Nanobody mutations against a Desulfovibrio Hpt domain

A lone tyrosine, the only one in the target sequence, sits among leucines and acidic residues on a largely helical face of this Hpt domain-containing protein from Desulfovibrio. All structures and binding outcomes here come from computational prediction, and none is measured experimentally.

Target sequence: MSTPGFDPDLFLEYLGDDRELAVELLTAFTEDAPVRLADLTSAVEALDFESATRSAHSLKGMCGVLRDREVAALALEMETAARTRDEAALHAALPKLTHGLREVLDRAAAFLASGPRAA

Starting nanobody: EVQLVESGGGLVQPGGSLRLSCAASGGDSNMNVAGWFRQAPGKEREFVAAILLEAGLSAYADSVKGRFTISADNSKNTAYLQMNSLKPEDTAVYYCAKYRSGGKKDWGQGTLVTVSS

Predicted structure:
């Protein structure tokens, strides 16, 4: 595939190479993203389209900044489906987003555990 | 050139609340990536909170987590720090930072927060 998942060098570049800030924000991502995914999952199960829209929007922003274009695109699909009340699209995309997000979380955790990368 | 002006500091009793503001002006003054740091007398400057606004992502030092909330409003080019349940150890000069491409960071001049009986 042409686009890798989470790319910490691109994330650092976005943050002006402030590694200390990157570590703090990635730590927050690993704590927050699972909660947002749980909120999204509950909203989809309840057909609460407004809550699903907000949760998908948040995940899209997080994954886009982390330069995972595939997962960000899945979050966008979820957001669009929620805005248009498309139940079939929501149910189709949710398992894919869940899997992709877990992979991003694993790579973020690996980066945090491996220590600083060369600038 | 971007200028950052912090405001909202002052004297408050333990358990009280304050809201700090950091207004950016000049140049590219959006607050998409912003942070708050603090420095107590005789100590090194330490991280307090940061926000990556377009991602909806915020990070906090462990010592303030659950008590402080960072936010930003790009229509006003302003970042905020809501500080609740203040403790004497929160006493410090609080600095706002704005991040720009190319590894550059702009600092404000600071606003003093004193938490004391």
């Amino acid at each position: 595939m042409s686009t890798p998942g989470f790319d910490p060098d691109l994330f650092l570049e976005y943050l002006g190479d402030d590694r200390e800030l990157a570590v703090e924000l990635l730590t927050a991502f690993t704590e927050d993203a699972p909660v947002r995914l749980a909120d999204l999952t509950s909203a989809v199960e309840a057909l609460d389209f407004e809550s699903a829209t907000r949760s998908a929007h948040s995940l899209k922003g997080m994954c886009g900044v982390l330069r995972d274009r595939e997962v960000a695109a899945l979050a966008l699909e979820m957001e669009t489906a929620a805005r248009t009340r498309d139940e079939a699209a929501l149910h189709a995309a949710l398992p894919k987003l869940t899997h992709g997000l877990r992979e991003v979380l694993d790579r973020a955790a690996a980066f945090l555990a491996s220590g600083p990368r060369a600038a | 050139e971007v200028q950052l002006v912090e405001s909202g500091g002052g004297l408050v009793q333990p358990g009280g609340s304050l809201r700090l503001s950091c207004a950016a002006s000049g140049g590219d003054s959006n607050m998409n990536v912003a942070g708050w740091f603090r420095q107590a007398p005789g100590k090194e400057r330490e991280f307090v909170a940061a926000i990556l606004l377009e991602a909806g992502l915020s990070a906090y030092a462990d010592s303030v987590k659950g008590r402080f909330t960072i936010s930003a409003d790009n229509s006003k080019n302003t970042a905020y720090l809501q500080m609740n349940s203040l403790k004497p150890e929160d006493t410090a000069v609080y600095y706002c930072a704005k991040y720009r491409s190319g590894g550059k960071k702009d600092w404000g001049q600071g606003t003093l927060v004193t938490v004391s009986s």

Numbering is sequential along each chain, not by an antibody scheme. Mutations are always in the nanobody, and each candidate is compared with the parent, the best design so far.

In the starting model, Leu52, Ala55 and Leu57 of CDR2 together cover the target's Ala28, Phe29, Met62 and Val65. Phe47 and Ala59 rest against the target's Glu24, while Tyr99 and Lys105 of CDR3 engage its Asp18.

Val33 to Phe with Ala59 to Leu is predicted to be a large loss for binding. In the parent, Val33 of CDR1 grazes the target's Leu21 and Ala59 lies against its Glu24. The candidate cannot be placed reliably, and either larger side chain could be crowding the interface.

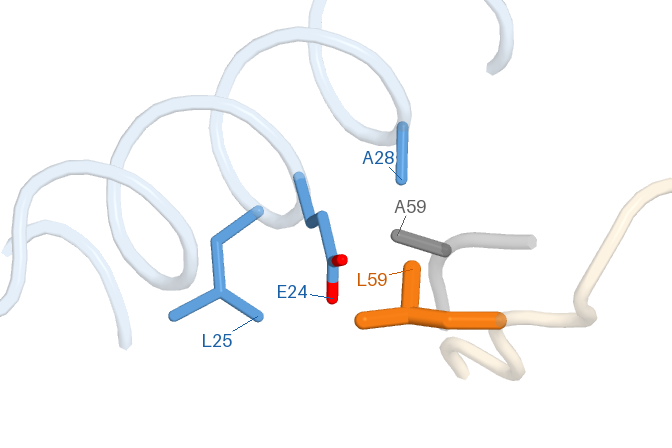
Ala59 to Leu near the target's Glu24, Leu25 and Ala28; close-ups show old side chains in gray, new ones in orange and target residues in blue. Here and below, any dashes link polar atoms that lie close in one sampled model; the text goes by what most predictions agree on, which may be fewer bonds.

After Tyr99 to Phe, the binder is predicted to lose affinity. Tyr99 hydrogen-bonds to the target's Asp18 and contacts its Leu21. Without the hydroxyl no dependable binding mode emerges, suggesting that this parent relies on that bond.

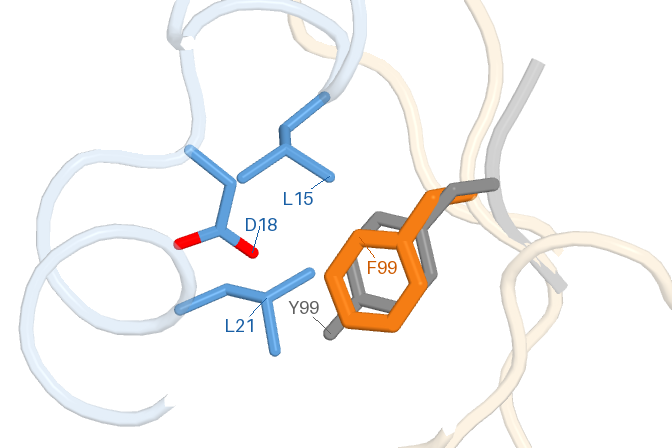
Tyr99 to Phe, overlaid on the parent's pose, with the target's Leu15, Asp18 and Leu21.

For Lys105 to Arg, the computed verdict is a loss. Lys105 forms a salt bridge with the target's Asp18. Arginine keeps the charge, yet the placement becomes uncertain, which the contacts do not explain.

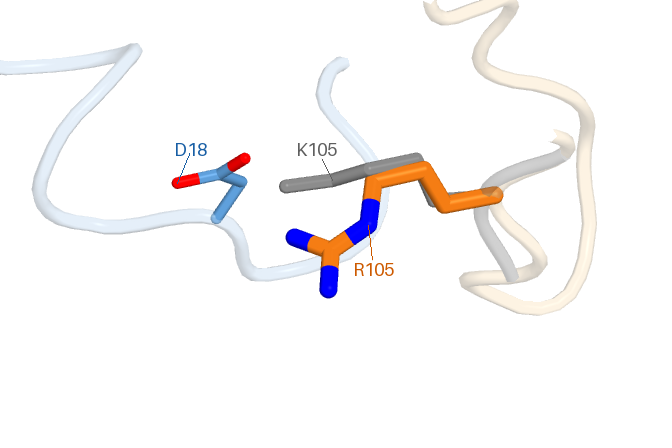
Lys105 to Arg, overlaid on the parent's pose, with the target's Asp18.

Introduced together, Leu52 to Val and Glu54 to Asp are a large predicted setback. Leu52 sits against the target's Val65, and Glu54 brushes its Gly61. Both replacements are shorter and may fall out of reach, but no reliable complex is available to show this.

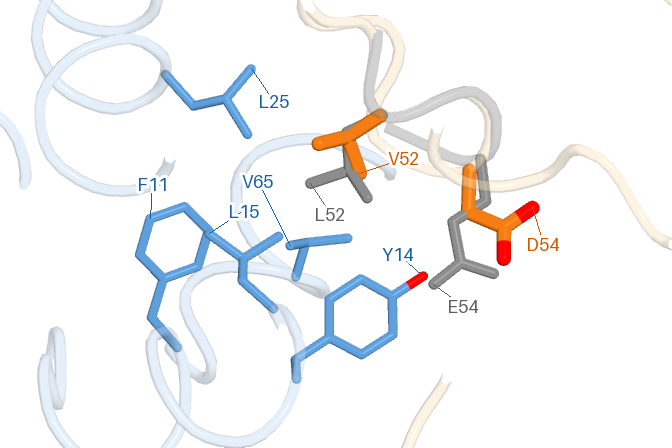
Leu52 to Val and Glu54 to Asp, overlaid on the parent's pose, near the target's Tyr14, Leu25 and Val65.

Val33 to Tyr is expected to weaken binding greatly. Valine only skims the target's Leu21, but with tyrosine the model finds no settled position. An aromatic ring is probably too bulky here.

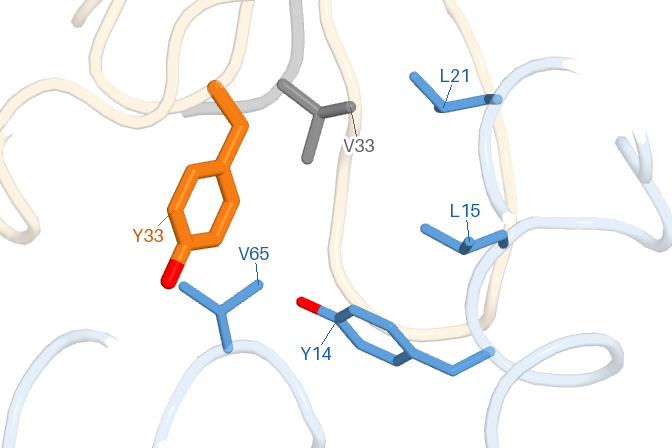
Val33 to Tyr with the target's Tyr14, Leu15, Leu21 and Val65.

The combination of Asn32 to Glu, Ala55 to Ser, Tyr99 to Phe and Lys105 to Arg is a large predicted gain. Asn32 has no stable partner, whereas Glu32 hydrogen-bonds to the target's Tyr14 and forms a salt bridge with its Arg67. Ser55 keeps the target's Met62 and trades Val65 for Ser58. Phe99 leaves the target's Asp18 for a hydrophobic seat on Leu15 and Leu21, and position 105 loses its salt bridge.

Two of these mutations are unfavorable alone, so their effect appears to depend on context. The new Glu32 contacts may free the binder from relying on the target's Asp18, though no mutation can be credited individually. All four carry forward.

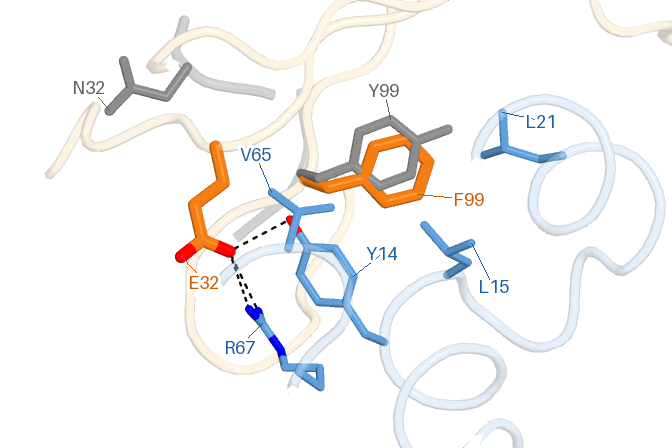
Tyr99 to Phe and Asn32 to Glu, with the old binder overlaid on the new pose, near the target's Tyr14, Leu15, Leu21 and Arg67.

After Val33 to Trp, predicted affinity falls far below the parent's. Val33 now lies against the target's Tyr14 and Val65. Tryptophan keeps both, hydrogen-bonds to Tyr14 and adds Leu15, Leu21 and Leu25. The added contacts do not explain the loss, although excess bulk would fit the earlier aromatic results.

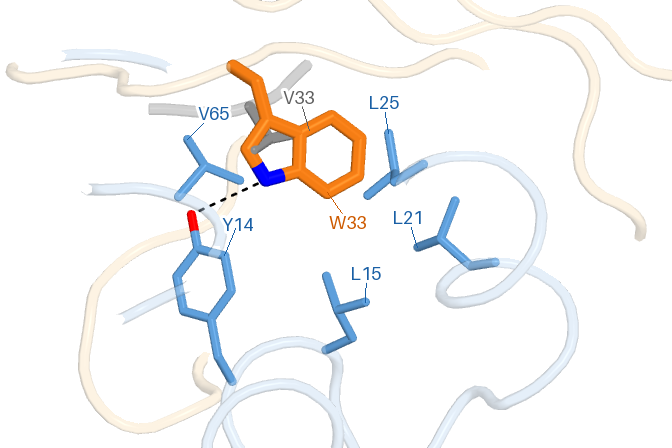
Val33 to Trp with the target's Tyr14, Leu15, Leu21, Leu25 and Val65.

Ser55 to Asp with Ser101 to Ala receives a computed verdict of weaker binding. Asp55 keeps the target's Ser58 and Met62 and adds a hydrogen bond to Ser58, while position 101 has no lasting contact either way. Placing a charge against methionine may cost more than the bond returns.

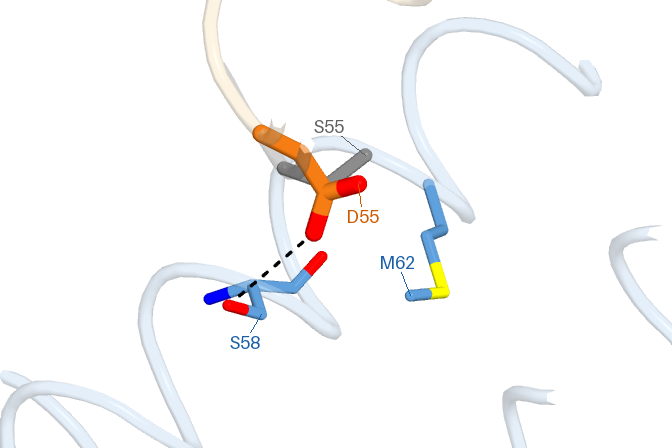
Ser55 to Asp with the target's Ser58 and Met62.

Introduced into this binder, Asn30 to Asp and Arg100 to Gly are a predicted improvement. Position 30 makes no consistent contact before or after. Arg100 only grazes the target's Tyr14, whereas Gly100 hydrogen-bonds to it through the backbone, perhaps helped by glycine's flexibility. Framework residues Phe37 and Phe47 gain the target's Leu21 and Glu20, respectively. Both mutations enter the parent.

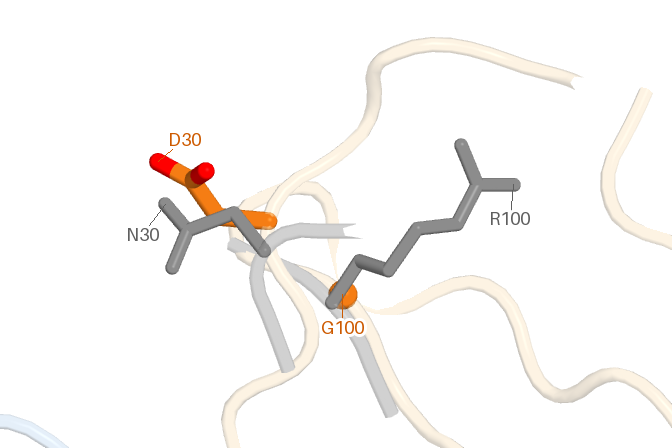
Arg100 to Gly and Asn30 to Asp, with no target residue close enough to be drawn.

Glu32 to Asp with Glu54 to Ile is expected to weaken binding sharply. Asp32 keeps the salt bridge to the target's Arg67 but loses the hydrogen bond to Tyr14, as does Gly100. Ile54 retains the target's Gly61 but gives up His57 and a salt bridge to Lys60. Length at one position and charge at the other may both matter.

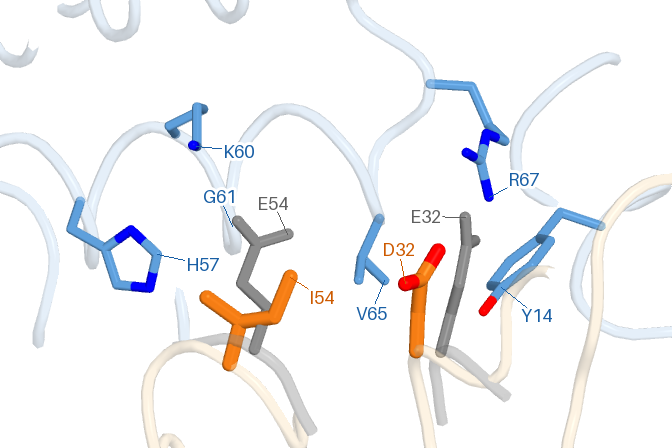
Glu32 to Asp and Glu54 to Ile with the target's Tyr14, His57, Lys60, Gly61 and Arg67.

Together, Leu52 to Ser, Glu54 to Met, Phe99 to Met and Gly103 to Ser are a large modelled loss. Ser52 largely abandons the target's Met62 and Val65, and Met54 loses its His57 and Lys60. Of the target's Tyr14, Leu15 and Leu21, Met99 keeps only Leu15. Position 103 makes just a glancing contact either way. Thinner hydrophobic packing and the missing salt bridge are plausible causes.

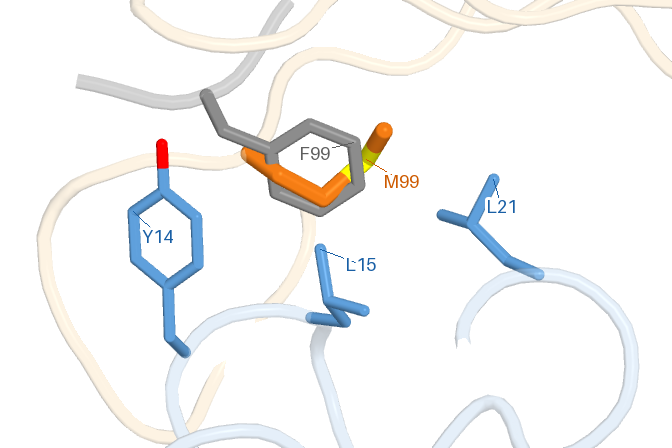
Phe99 to Met with the target's Tyr14, Leu15 and Leu21.

After Leu57 to Phe and Gly100 to Asn, the binder shows a steep drop in predicted affinity. The parent's Leu57 nestles among the target's Ala28, Phe29, Asp32 and Met62, and its Gly100 bonds to the target's Tyr14. The candidate has no trustworthy arrangement, so the cause remains open.

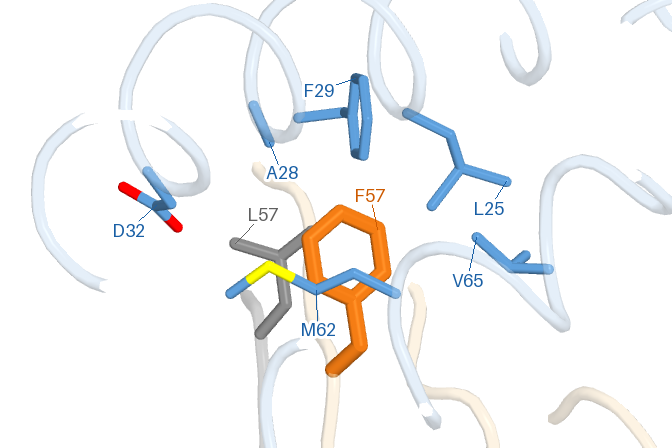
Leu57 to Phe with the target's Ala28, Phe29, Asp32 and Met62.

For Val33 to Ala, Ala50 to Lys, Gly100 to Ser and Ser101 to Tyr, the computed verdict is a large loss. No reliable complex forms in the model. Alanine offers less surface to the target's Tyr14 and Val65, and lysine brings a charge near its Leu21 and Leu25. The CDR3 changes beside the target's Tyr14 and Arg67 could also contribute.

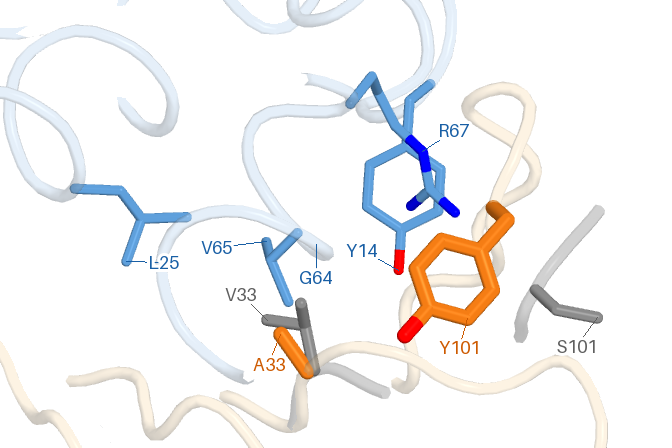
Ser101 to Tyr and Val33 to Ala, overlaid on the parent's pose, near the target's Tyr14, Val65 and Arg67.

Introduced together, Val33 to Leu and Phe99 to Tyr are predicted to be about neutral. Leu33 keeps the target's Val65 and exchanges Tyr14 for Leu25. Tyr99 keeps the target's Tyr14 and Leu15 but loses Leu21, and the binder's Asp62 approaches the like-charged target Glu24. Gains and losses may cancel, and the parent stays unchanged.

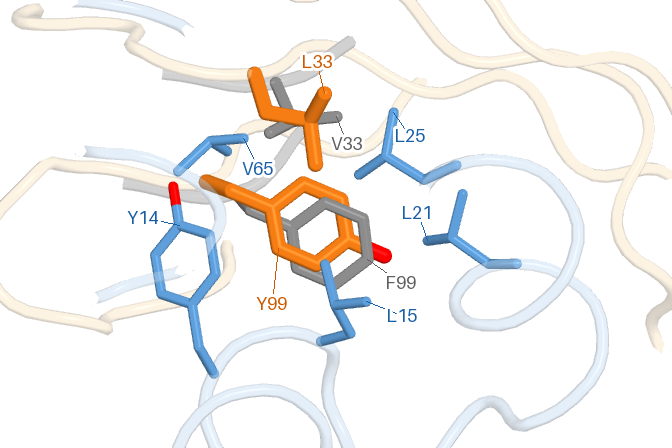
Phe99 to Tyr and Val33 to Leu with the target's Tyr14, Leu15, Leu21, Leu25 and Val65.

Glu32 to Asn with Phe99 to Val is expected to weaken binding. Asn32 still hydrogen-bonds to the target's Tyr14 but, being neutral, forms no salt bridge with Arg67. Val99 scarcely reaches the target's Tyr14 and Leu15, which the ring covers. Either deficit could account for the result.

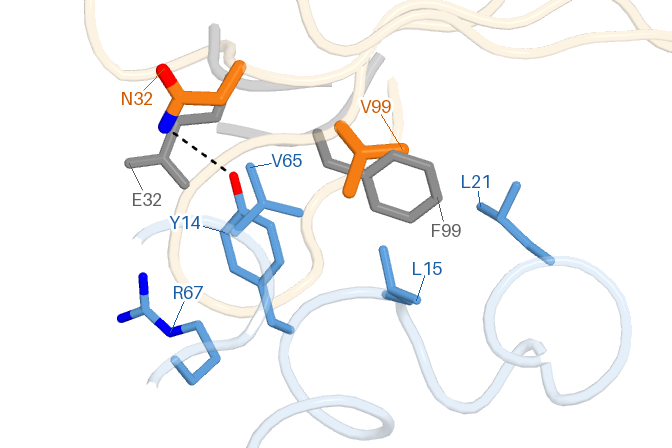
Phe99 to Val and Glu32 to Asn with the target's Tyr14, Leu15, Leu21 and Arg67.

Leu52 to Ile is a predicted gain for binding. Ile52 keeps the target's Val65 but loses Met62, and the binder's Phe37 loses the target's Leu21. These contacts do not explain the gain, though the different branching may suit the CDR2 backbone. Ile52 is carried forward.

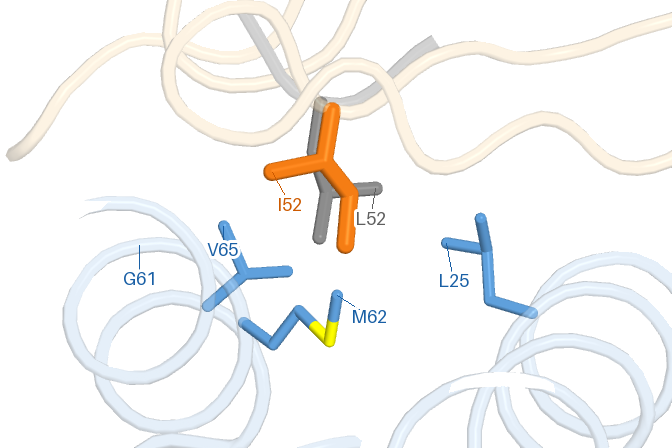
Leu52 to Ile with the target's Leu25, Gly61, Met62 and Val65.

After Leu57 to Phe alone, the binder is predicted to show a large loss in affinity. The ring meets the same target residues as leucine. However, Ser55 loses the target's Met62, Ala59 loses its Glu24, and Phe99 loses a backbone hydrogen bond to its Tyr14. The larger side chain appears to unseat the binder.

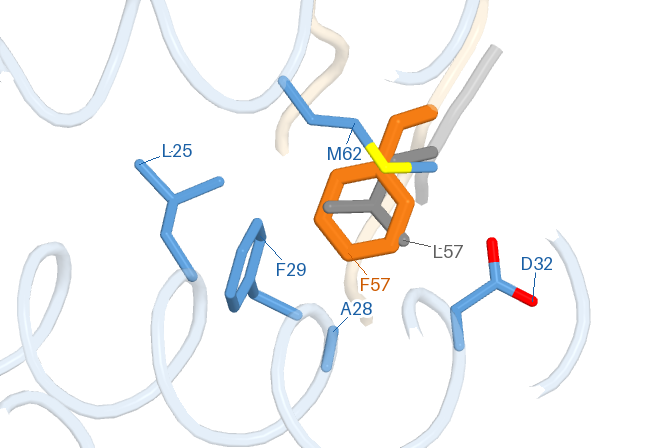
Leu57 to Phe with the target's Leu25, Ala28, Phe29, Asp32 and Met62.

The computed verdict on Val33 to Asn with Arg105 to Lys is a large loss. Lys105 preserves the salt bridge that Arg105 makes with the target's Asp18 in this parent. Asn33 replaces packing against the target's Tyr14 and Val65 with a hydrogen bond to Tyr14, while Glu32 loses its bonds to both Tyr14 and Arg67. A polar group at position 33 may disrupt its neighbor.

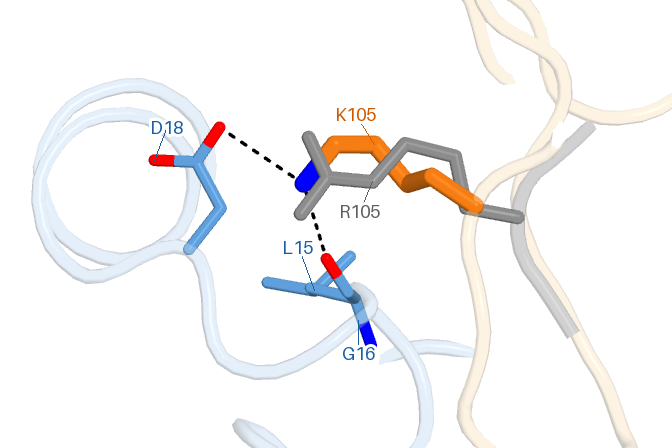
Arg105 to Lys with the target's Leu15, Gly16 and Asp18.

Introduced into this binder, Val33 to Leu and Gly100 to Arg are a predicted improvement. Leu33 again trades the target's Tyr14 for Leu25 while keeping Val65, and Ile52 gains the target's Leu25, Gly61 and Met62. This fuller packing may outweigh the loss of three contacts with the target: position 100 to Tyr14, Phe99 to Leu21 and Arg105 to Asp18. Both mutations are kept.

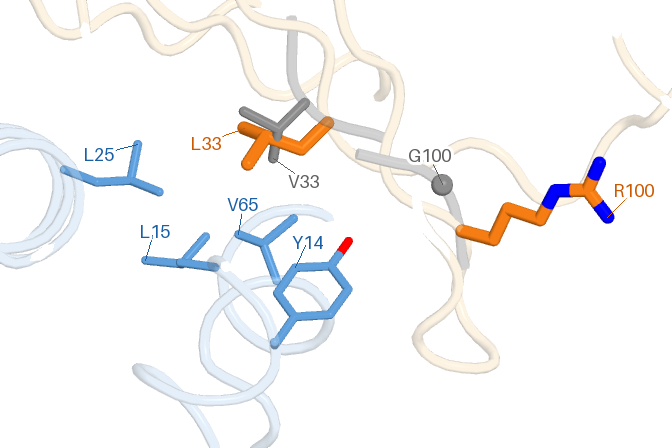
Val33 to Leu and Gly100 to Arg with the target's Tyr14, Leu15, Leu25 and Val65.

This candidate is the best overall, with a confidently modelled interface and predicted binding far better than the start. It carries Asp30, Glu32, Leu33, Ile52, Ser55, Phe99 and Arg105, with position 100 back to its original arginine.

Final nanobody: EVQLVESGGGLVQPGGSLRLSCAASGGDSDMELAGWFRQAPGKEREFVAAIILESGLSAYADSVKGRFTISADNSKNTAYLQMNSLKPEDTAVYYCAKFRSGGKRDWGQGTLVTVSS

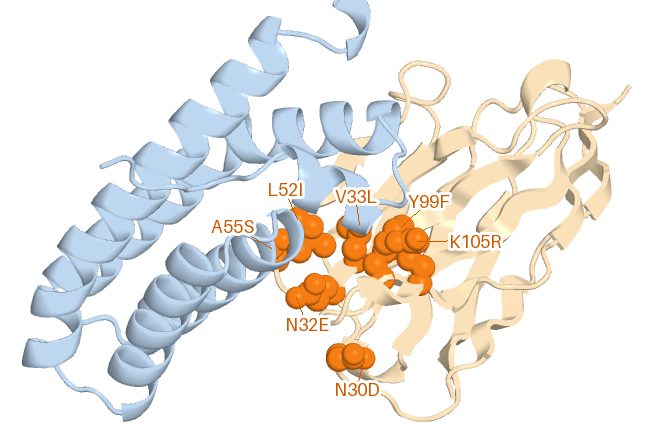
The final complex, with the target in pale blue, the binder in pale orange and side chains that differ from the start as orange spheres.

The predictions favor medium-sized aliphatic side chains over the target's hydrophobic center. The binder's Leu33 and Ile52 share the target's Leu25 and Val65, and its Leu57 fits against the target's Ala28, Phe29 and Met62. An aromatic ring suits position 99, against the target's Tyr14 and Leu15, while framework Phe47 covers the target's Glu20, Leu21 and Glu24.

Around this center, the predictions favor glutamate at position 32, reaching the target's Tyr14 and Arg67, and at position 54, pairing with its Lys60. A small, uncharged residue appears to suit position 55. A salt bridge to the target's Asp18 seems dispensable in the final design.

The models argue most directly against aromatic rings at positions 33 and 57. With less certainty, because the mutations come in combinations, they also disfavor small or polar residues at 33 and 52, nonaromatic residues at 99, and shortening or neutralizing either glutamate.